Researcher: The target is PTS sugar transporter subunit IIA from Pseudomonadota, with this sequence: MVTTQQLELLAPLSGVLMPLEHVPDPVFSSRLMGDGLCIDPTSQVLCAPLAGVISNLQHTGHAVSITDASGVQVLLHIGLDTVNLGGQGFTCLVEEGQQVVAGQALIEFDADYVAQNARSLLTLMLVVSGESITDVSGSEVLVEAGQPLLRVGAAAQASTSTSLPDTSVMLSPLTTSIRVS

The starting minibinder is: MREERIKSLVKRLARFVRYGKMSPELLRIFLSAIPDDDKEEMARLAEERAREFEEKGDEKKMYAYAFAAILLEEDLSDEEIKELWRLYRSIR

Modelled complex:
């Protein structure tokens, strides 16, 4: 039997939840990068929403990705246009390739500096590996860092009767549907 | 937890006053997320912070927290919010 695992994502910051469509940057608001939400932060330490490996860490410290054991990848992007700060206002507490646990501090940022010098403090949490959000915890829009925030459908551990590096002939049901219809 | 949340929310709102990089629409979404009882407590804290910065001689922070209290206590129109921010900027 194949079981679908759901991964719980913790709030990476305290603050006010806002839908992605309120983000004044169409790269993010269009969900082109993935499904997710944003937080207008009241705290200054970005925390891991799930356990996994730091699969990407921007040298400027404004963005980080975590990939869990099942392949779910979450992008955290602090503020808008914050790459242009050149690393000022950010202190990385982790390194690319490092294993982290949920709730672990990843990046400290100077919220006054970011608010003064960047477009926005709005911080994004995006599931960039293609999974869908299956549940959003609670009805409250005020969140605390470390509280359960949402769940995503992770790839189930299916029985593997084939070792397939070849994805060219083995299409997902959705991809196959699109082609034959 | 609630007390820390109140302090952090007041500080965030004062940041809006100081730097102004939030549209009136986003400010209203922010304020609407806060329960009325919390807004009342936030306003009292903002007034206390304003007095603290007045005693320190930090006029800009004093006004930032005083204007934050106004935002919490008054149901301001878009025009009134913009005027409040323009007034703050004139303080230099």
């Amino acid at each position: 039997m194949v079981t679908t695992q759901q991964l719980e994502l913790l709030a990476p910051l305290s603050g006010v939840l806002m839908p992605l469509e309120h983000v004044p940057d169409p790269v993010f608001s269009s969900r082109l990068m993935g499904d997710g939400l944003c937080i207008d932060p009241t705290s200054q330490v970005l925390c891991a929403p799930l356990a996994g490996v730091i699969s990407n860490l921007q040298h400027t410290g404004h963005a980080v990705s975590i990939t869990d054991a099942s392949g779910v990848q979450v992008l955290l992007h602090i503020g808008l246009d914050t790459v242009n700060l050149g690393g000022q206002g950010f202190t990385c507490l982790v390194e690319e390739g490092q294993q982290v646990v949920a709730g672990q501090a990843l990046i400290e940022f100077d919220a006054d500096y970011v608010a003064q010098n960047a477009r926005s403090l709005l911080t994004l949490m995006l599931v960039v590996s293609g999974e869908s959000i299956t549940d959003v915890s609670g009805s409250e829009v005020l969140v605390e860092a470390g509280q359960p925030l949402l769940r995503v459908g992770a790839a189930a551990q299916a029985s593997t009767s084939t070792s397939l590096p070849d994805t060219s002939v083995m299409l997902s049901p959705l991809t196959t549907s699109i082609r034959v219809s | 937890m609630r007390e820390e949340r109140i302090k952090s929310l007041v500080k965030r709102l004062a940041r809006f006053v100081r730097y102004g990089k939030m549209s009136p629409e986003l400010l209203r979404i922010f304020l609407s997320a806060i329960p009325d009882d919390d807004k009342e407590e936030m306003a009292r804290l903002a007034e206390e912070r304003a007095r603290e910065f007045e005693e320190k001689g930090d006029e800009k922070k004093m006004y930032a927290y005083a204007f934050a209290a106004i935002l919490l206590e008054e149901d301001l129109s878009d025009e009134e919010i913009k005027e409040l921010w323009r007034l703050y900027r004139s303080i230099r």

Modeller: All structures and binding outcomes here are computed predictions, and none has been measured.

Researcher: What does L26->Q do in the binder's second helix?

Modeller: It is predicted to be very helpful, and this mutant becomes the current lead. Leucine rests against the target's H22, whereas glutamine hydrogen-bonds to that residue's backbone and lies against the target's M18. The gain probably comes from keeping a long side chain while adding a polar tip.

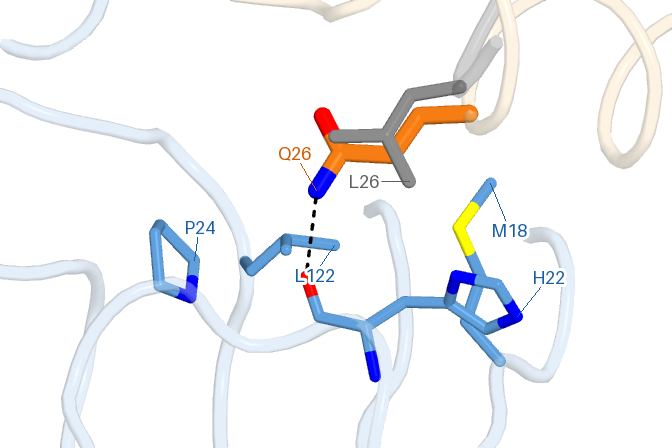
L26->Q near the target's M18 and H22, with the old side chain gray, the new one orange and target residues blue. Each close-up shows one of several predicted models, with close polar atoms joined by dashes; the text counts only contacts that most of the models share.

Researcher: What about R12->K/K21->M/F30->Y/A33->R on that lead?

Modeller: The set is predicted to be very harmful, leaving no reliable binding pose. In the lead, R12 forms a salt bridge with the target's D40, the loop residue K21 hydrogen-bonds to target backbone at A115, Q116 and A118, and F30 and A33 sit against the target's V16. Because they change together, this mutant cannot assign blame.

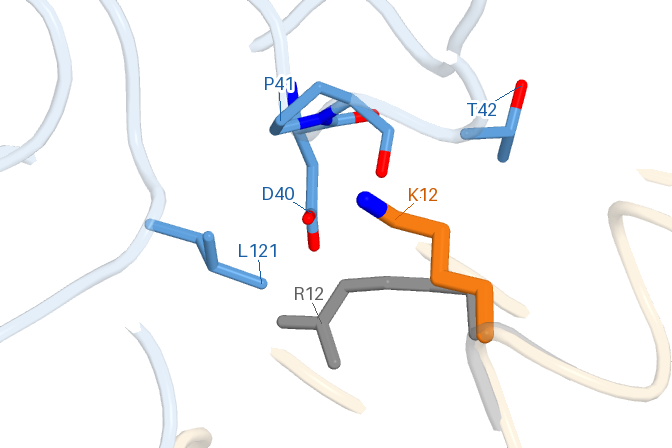
R12->K overlaid on the lead's pose, near the target's D40, T42 and L121.

Researcher: And K11->P, in the first helix?

Modeller: It is expected to do great harm, and the binder no longer docks convincingly. K11 only grazes the target's D112, so little direct contact is at stake. More likely, proline, which lacks a backbone NH, distorts the helix just before R12.

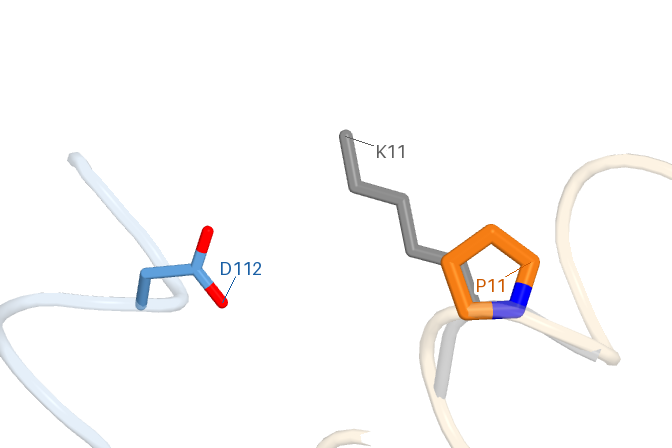
K11->P overlaid on the lead's pose, near the target's D112.

Researcher: How does Q26->G fare?

Modeller: The prediction is very harmful, with no dependable pose. Glycine has no side chain to reach the target's M18 or the backbone of H22, and may also loosen the second helix.

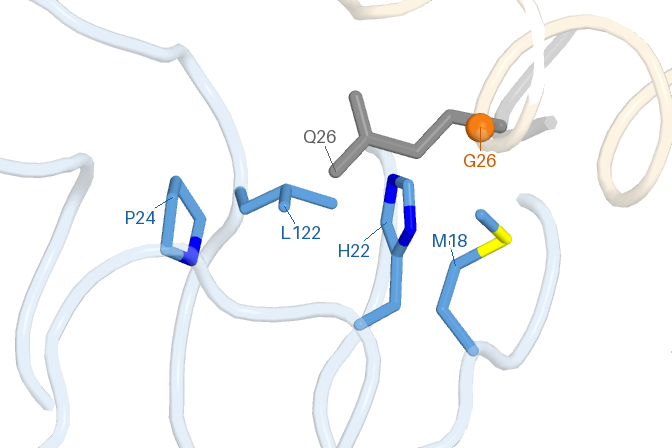
Q26->G near the target's M18 and H22.

Researcher: What happens with S8->T?

Modeller: It is predicted to be severely harmful. S8, in the first helix, lies against the target's T42, and with threonine the placement becomes uncertain. The extra methyl branch may fit poorly, though the contacts don't explain so large an effect.

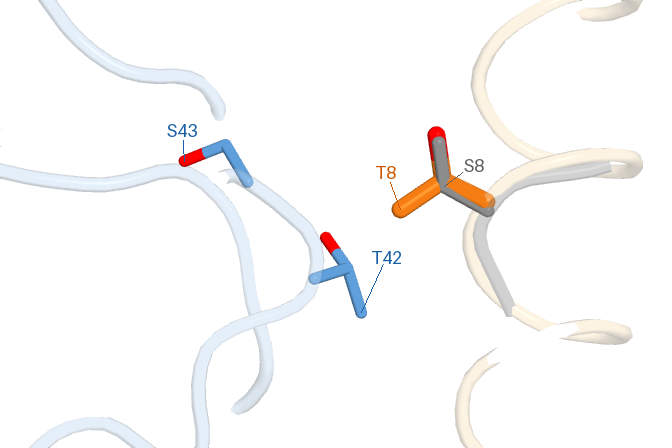
S8->T overlaid on the lead's pose, near the target's T42 and S43.

Researcher: And Q26->D?

Modeller: This is predicted to be harmful. Aspartate touches and hydrogen-bonds to the target's H22, but gives up glutamine's backbone bond and its contact with M18, perhaps because it is shorter. The binder's L9 and F30 pick up the target's T42 and D40 respectively, apparently without making up the loss.

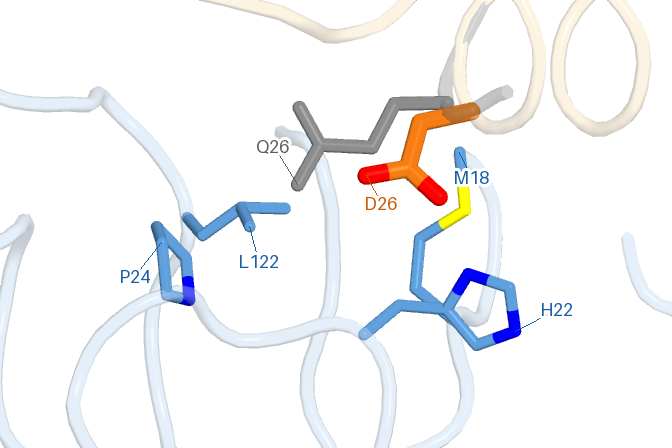
Q26->D near the target's M18 and H22.

Researcher: What comes of S8->N/R15->A/R18->H/Y19->Q?

Modeller: Together they are predicted to be very harmful, and no credible pose remains. In the lead, R15 covers the target's A111, D112 and A115 and pairs with D112's charge, while Y19 lies on A115 and Q116. S8 meets the target's T42, and R18 just brushes D112. Shrinking the side chains facing that target helix may remove too much contact, but no mutation is isolated.

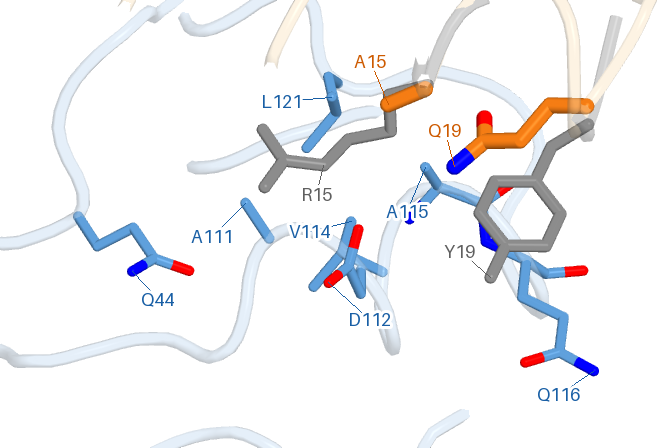
R15->A and Y19->Q overlaid on the lead's pose, near the target's A111, D112, A115 and Q116.

Researcher: How about Q26->V?

Modeller: Great harm is predicted, with no trustworthy placement. Valine is short, branched and nonpolar, so it cannot copy glutamine's hydrogen bond to the target's H22 and probably falls short of M18.

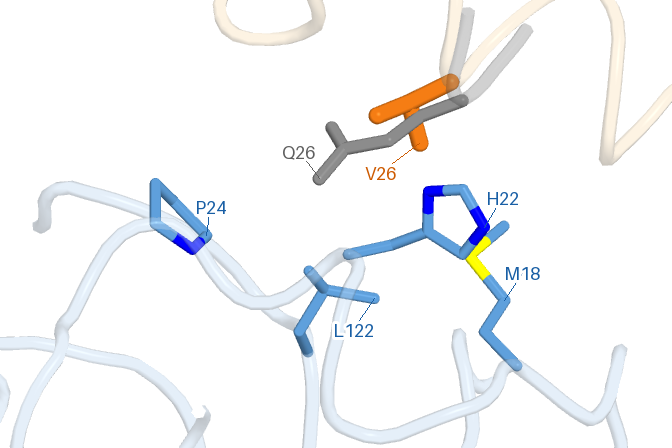
Q26->V near the target's M18 and H22.

Researcher: What does F30->N do?

Modeller: It is predicted to be highly harmful, leaving the docking unresolved. F30 extends from the second helix onto V16 in a target strand. A small polar amide is probably a poor substitute for an aromatic ring on that hydrophobic surface.

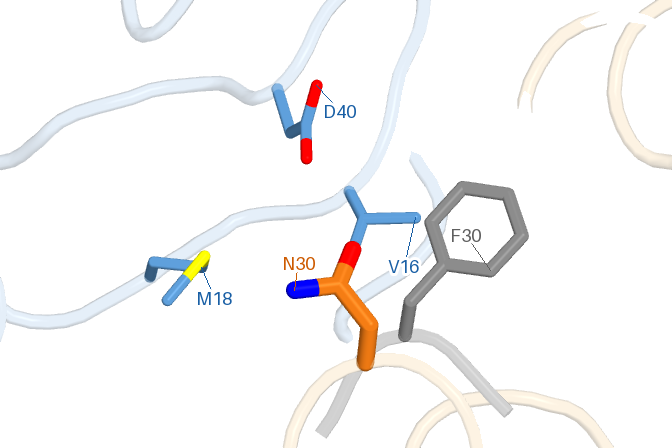
F30->N near the target's V16, M18 and D40.

Researcher: And R12->E?

Modeller: The predicted effect is harmful. Arginine pairs with the target's D40 and rests on T42 and L121. Glutamate keeps T42 but loses L121 and presses a negative charge against D40, where repulsion is likely. The binder's L9 gains contact with T42, but the lead stands.

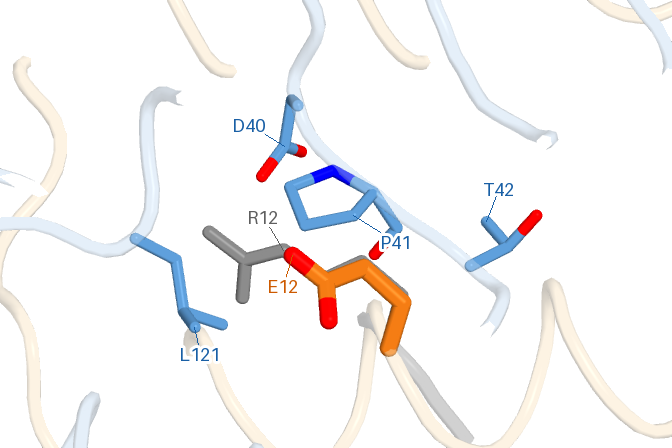
R12->E near the target's D40, T42 and L121.

Researcher: What about Q26->A?

Modeller: That is expected to be very harmful, with no convincing pose. Alanine suits helices, so the trouble is probably the lost reach toward the target's M18 and H22. Across this position, length and a neutral polar tip both seem to count.

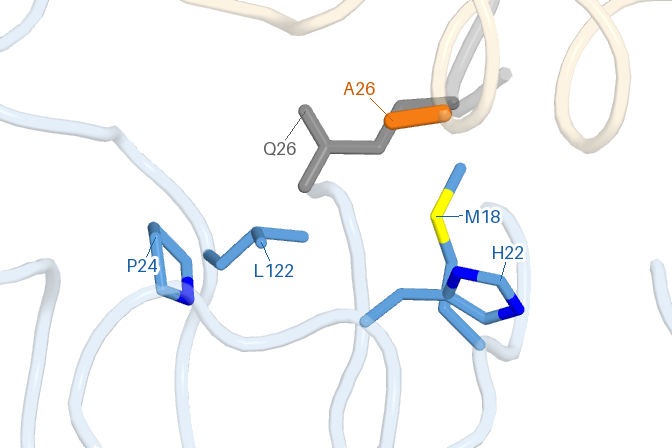
Q26->A near the target's M18 and H22.

Researcher: How does R12->K do alone?

Modeller: Even alone it is predicted to be very harmful, and no reliable pose emerges. Lysine keeps the positive charge, so arginine's longer reach and flat guanidinium group may be what suit the target's D40, T42 and L121. The contacts don't explain why lysine fares worse than glutamate.

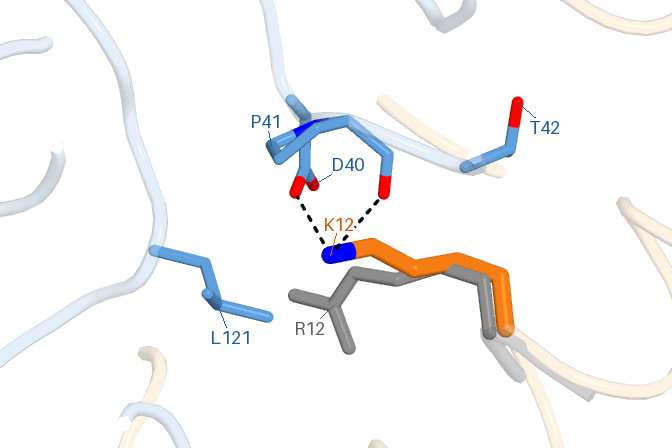
R12->K near the target's D40, T42 and L121.

Researcher: And S32->F, in the second helix?

Modeller: It comes out as very harmful in the predictions. Serine only skims the target's V180, and phenylalanine finds no lasting partner. Its bulk seems to buy nothing, though the size of the loss is unexplained.

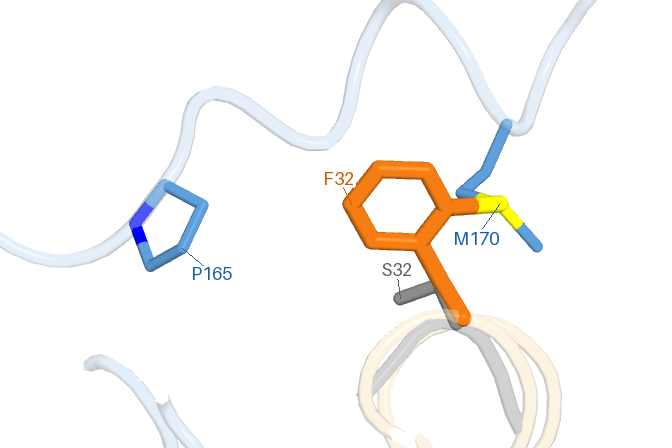
S32->F near the target's P165 and M170, with the earlier binder overlaid on the mutant's pose.

Researcher: What happens with L9->I?

Modeller: It is predicted to be very helpful, making this mutant the current lead. Both side chains reach from the first helix to the target's L142, but the binder's F30 now also meets the target's D40 and T42. Isoleucine's different branching may let the two helices settle more snugly.

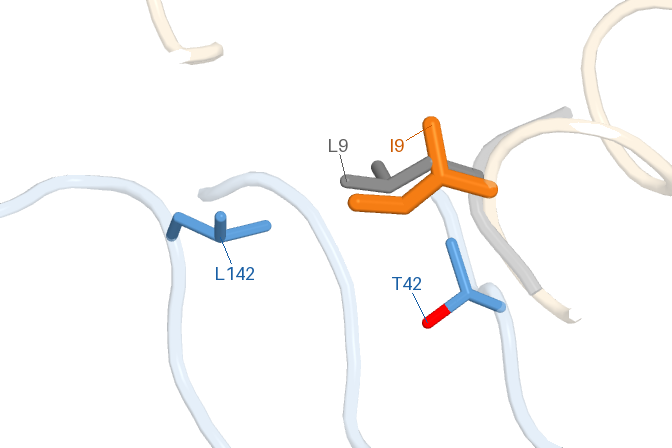
L9->I near the target's T42 and L142.

Researcher: What about S8->P/R15->L/M22->E/I29->R on that lead?

Modeller: The combination is predicted to be helpful and becomes the current lead. P8 stays against the target's T42, so this helix can accept a proline here. L15 covers the target's A111, D112 and A115 without arginine's salt bridge, while the binder's R18 now pairs with D112 and Y19 hydrogen-bonds to it.

In the loop, M22 hardly reaches the target's D40, and E22 has no regular partner. R29 keeps isoleucine's contact with the target's M18 and trades H22 for P19. The binder's I9 also gains the target's T42. Sharing D112 between R18 and Y19 may help, but no single mutation can take the credit.

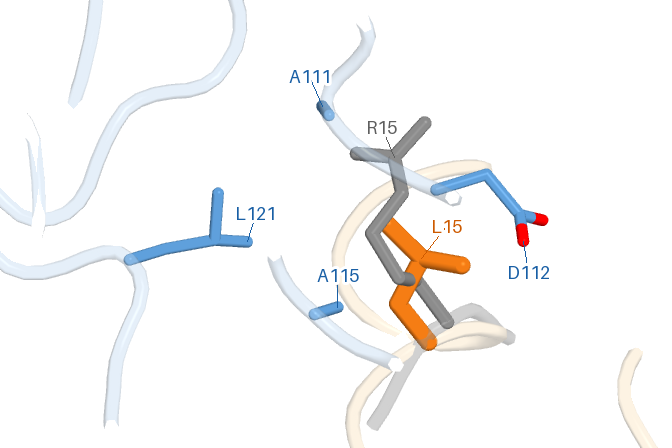
R15->L near the target's A111, D112 and A115.

Researcher: And A33->V?

Modeller: The prediction is very harmful. Alanine sits on the target's V16, and valine touches V141 as well, but the binder's Q26 loses contact with the target's L122. The larger side chain may prop the second helix out of position.

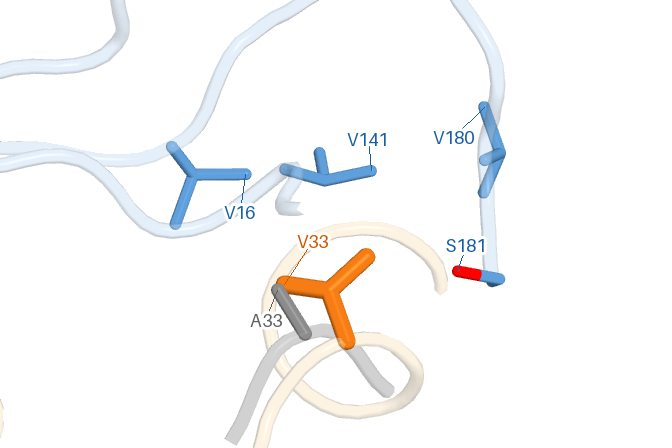
A33->V near the target's V16 and V141.

Researcher: Which design is best overall?

Modeller: The one carrying S8->P/L9->I/R15->L/M22->E/L26->Q/I29->R. It is predicted to bind far better than the start, with a confidently modelled interface.

Its sequence is: MREERIKPIVKRLALFVRYGKESPEQLRRFLSAIPDDDKEEMARLAEERAREFEEKGDEKKMYAYAFAAILLEEDLSDEEIKELWRLYRSIR

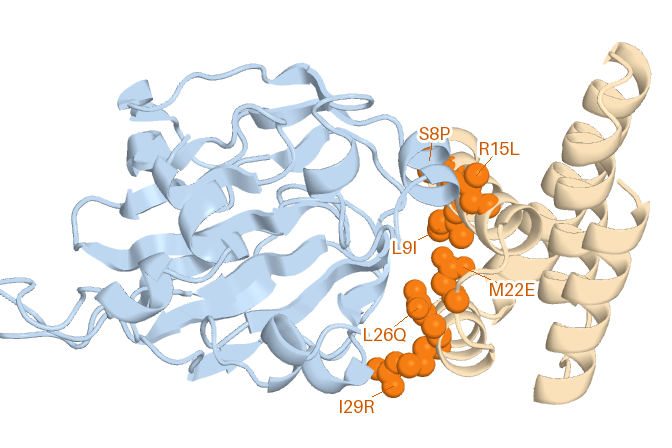
The final complex, with the target pale blue, the binder pale orange and side chains that differ from the start as orange spheres.

Researcher: What does this target want from a binder?

Modeller: On the binder's first helix, the predictions favor isoleucine at 9 against the target's L142 and T42, and arginine at 12 paired with D40. The target's helix around D112 and A115 is met by L15, R18 and Y19, with K21 bonding to nearby target backbone, although these were only changed in groups.

On the second helix, they favor glutamine at 26, which in the final model has shifted to hydrogen-bond with the target's D40 and touch L122. The target's V16 suits an aromatic ring at 30 and a small alanine at 33, while R29 lies along M18 and P19.

They disfavor short side chains at 26, lysine or glutamate at 12, asparagine at 30, threonine at 8, proline at 11 and added bulk at 32 or 33.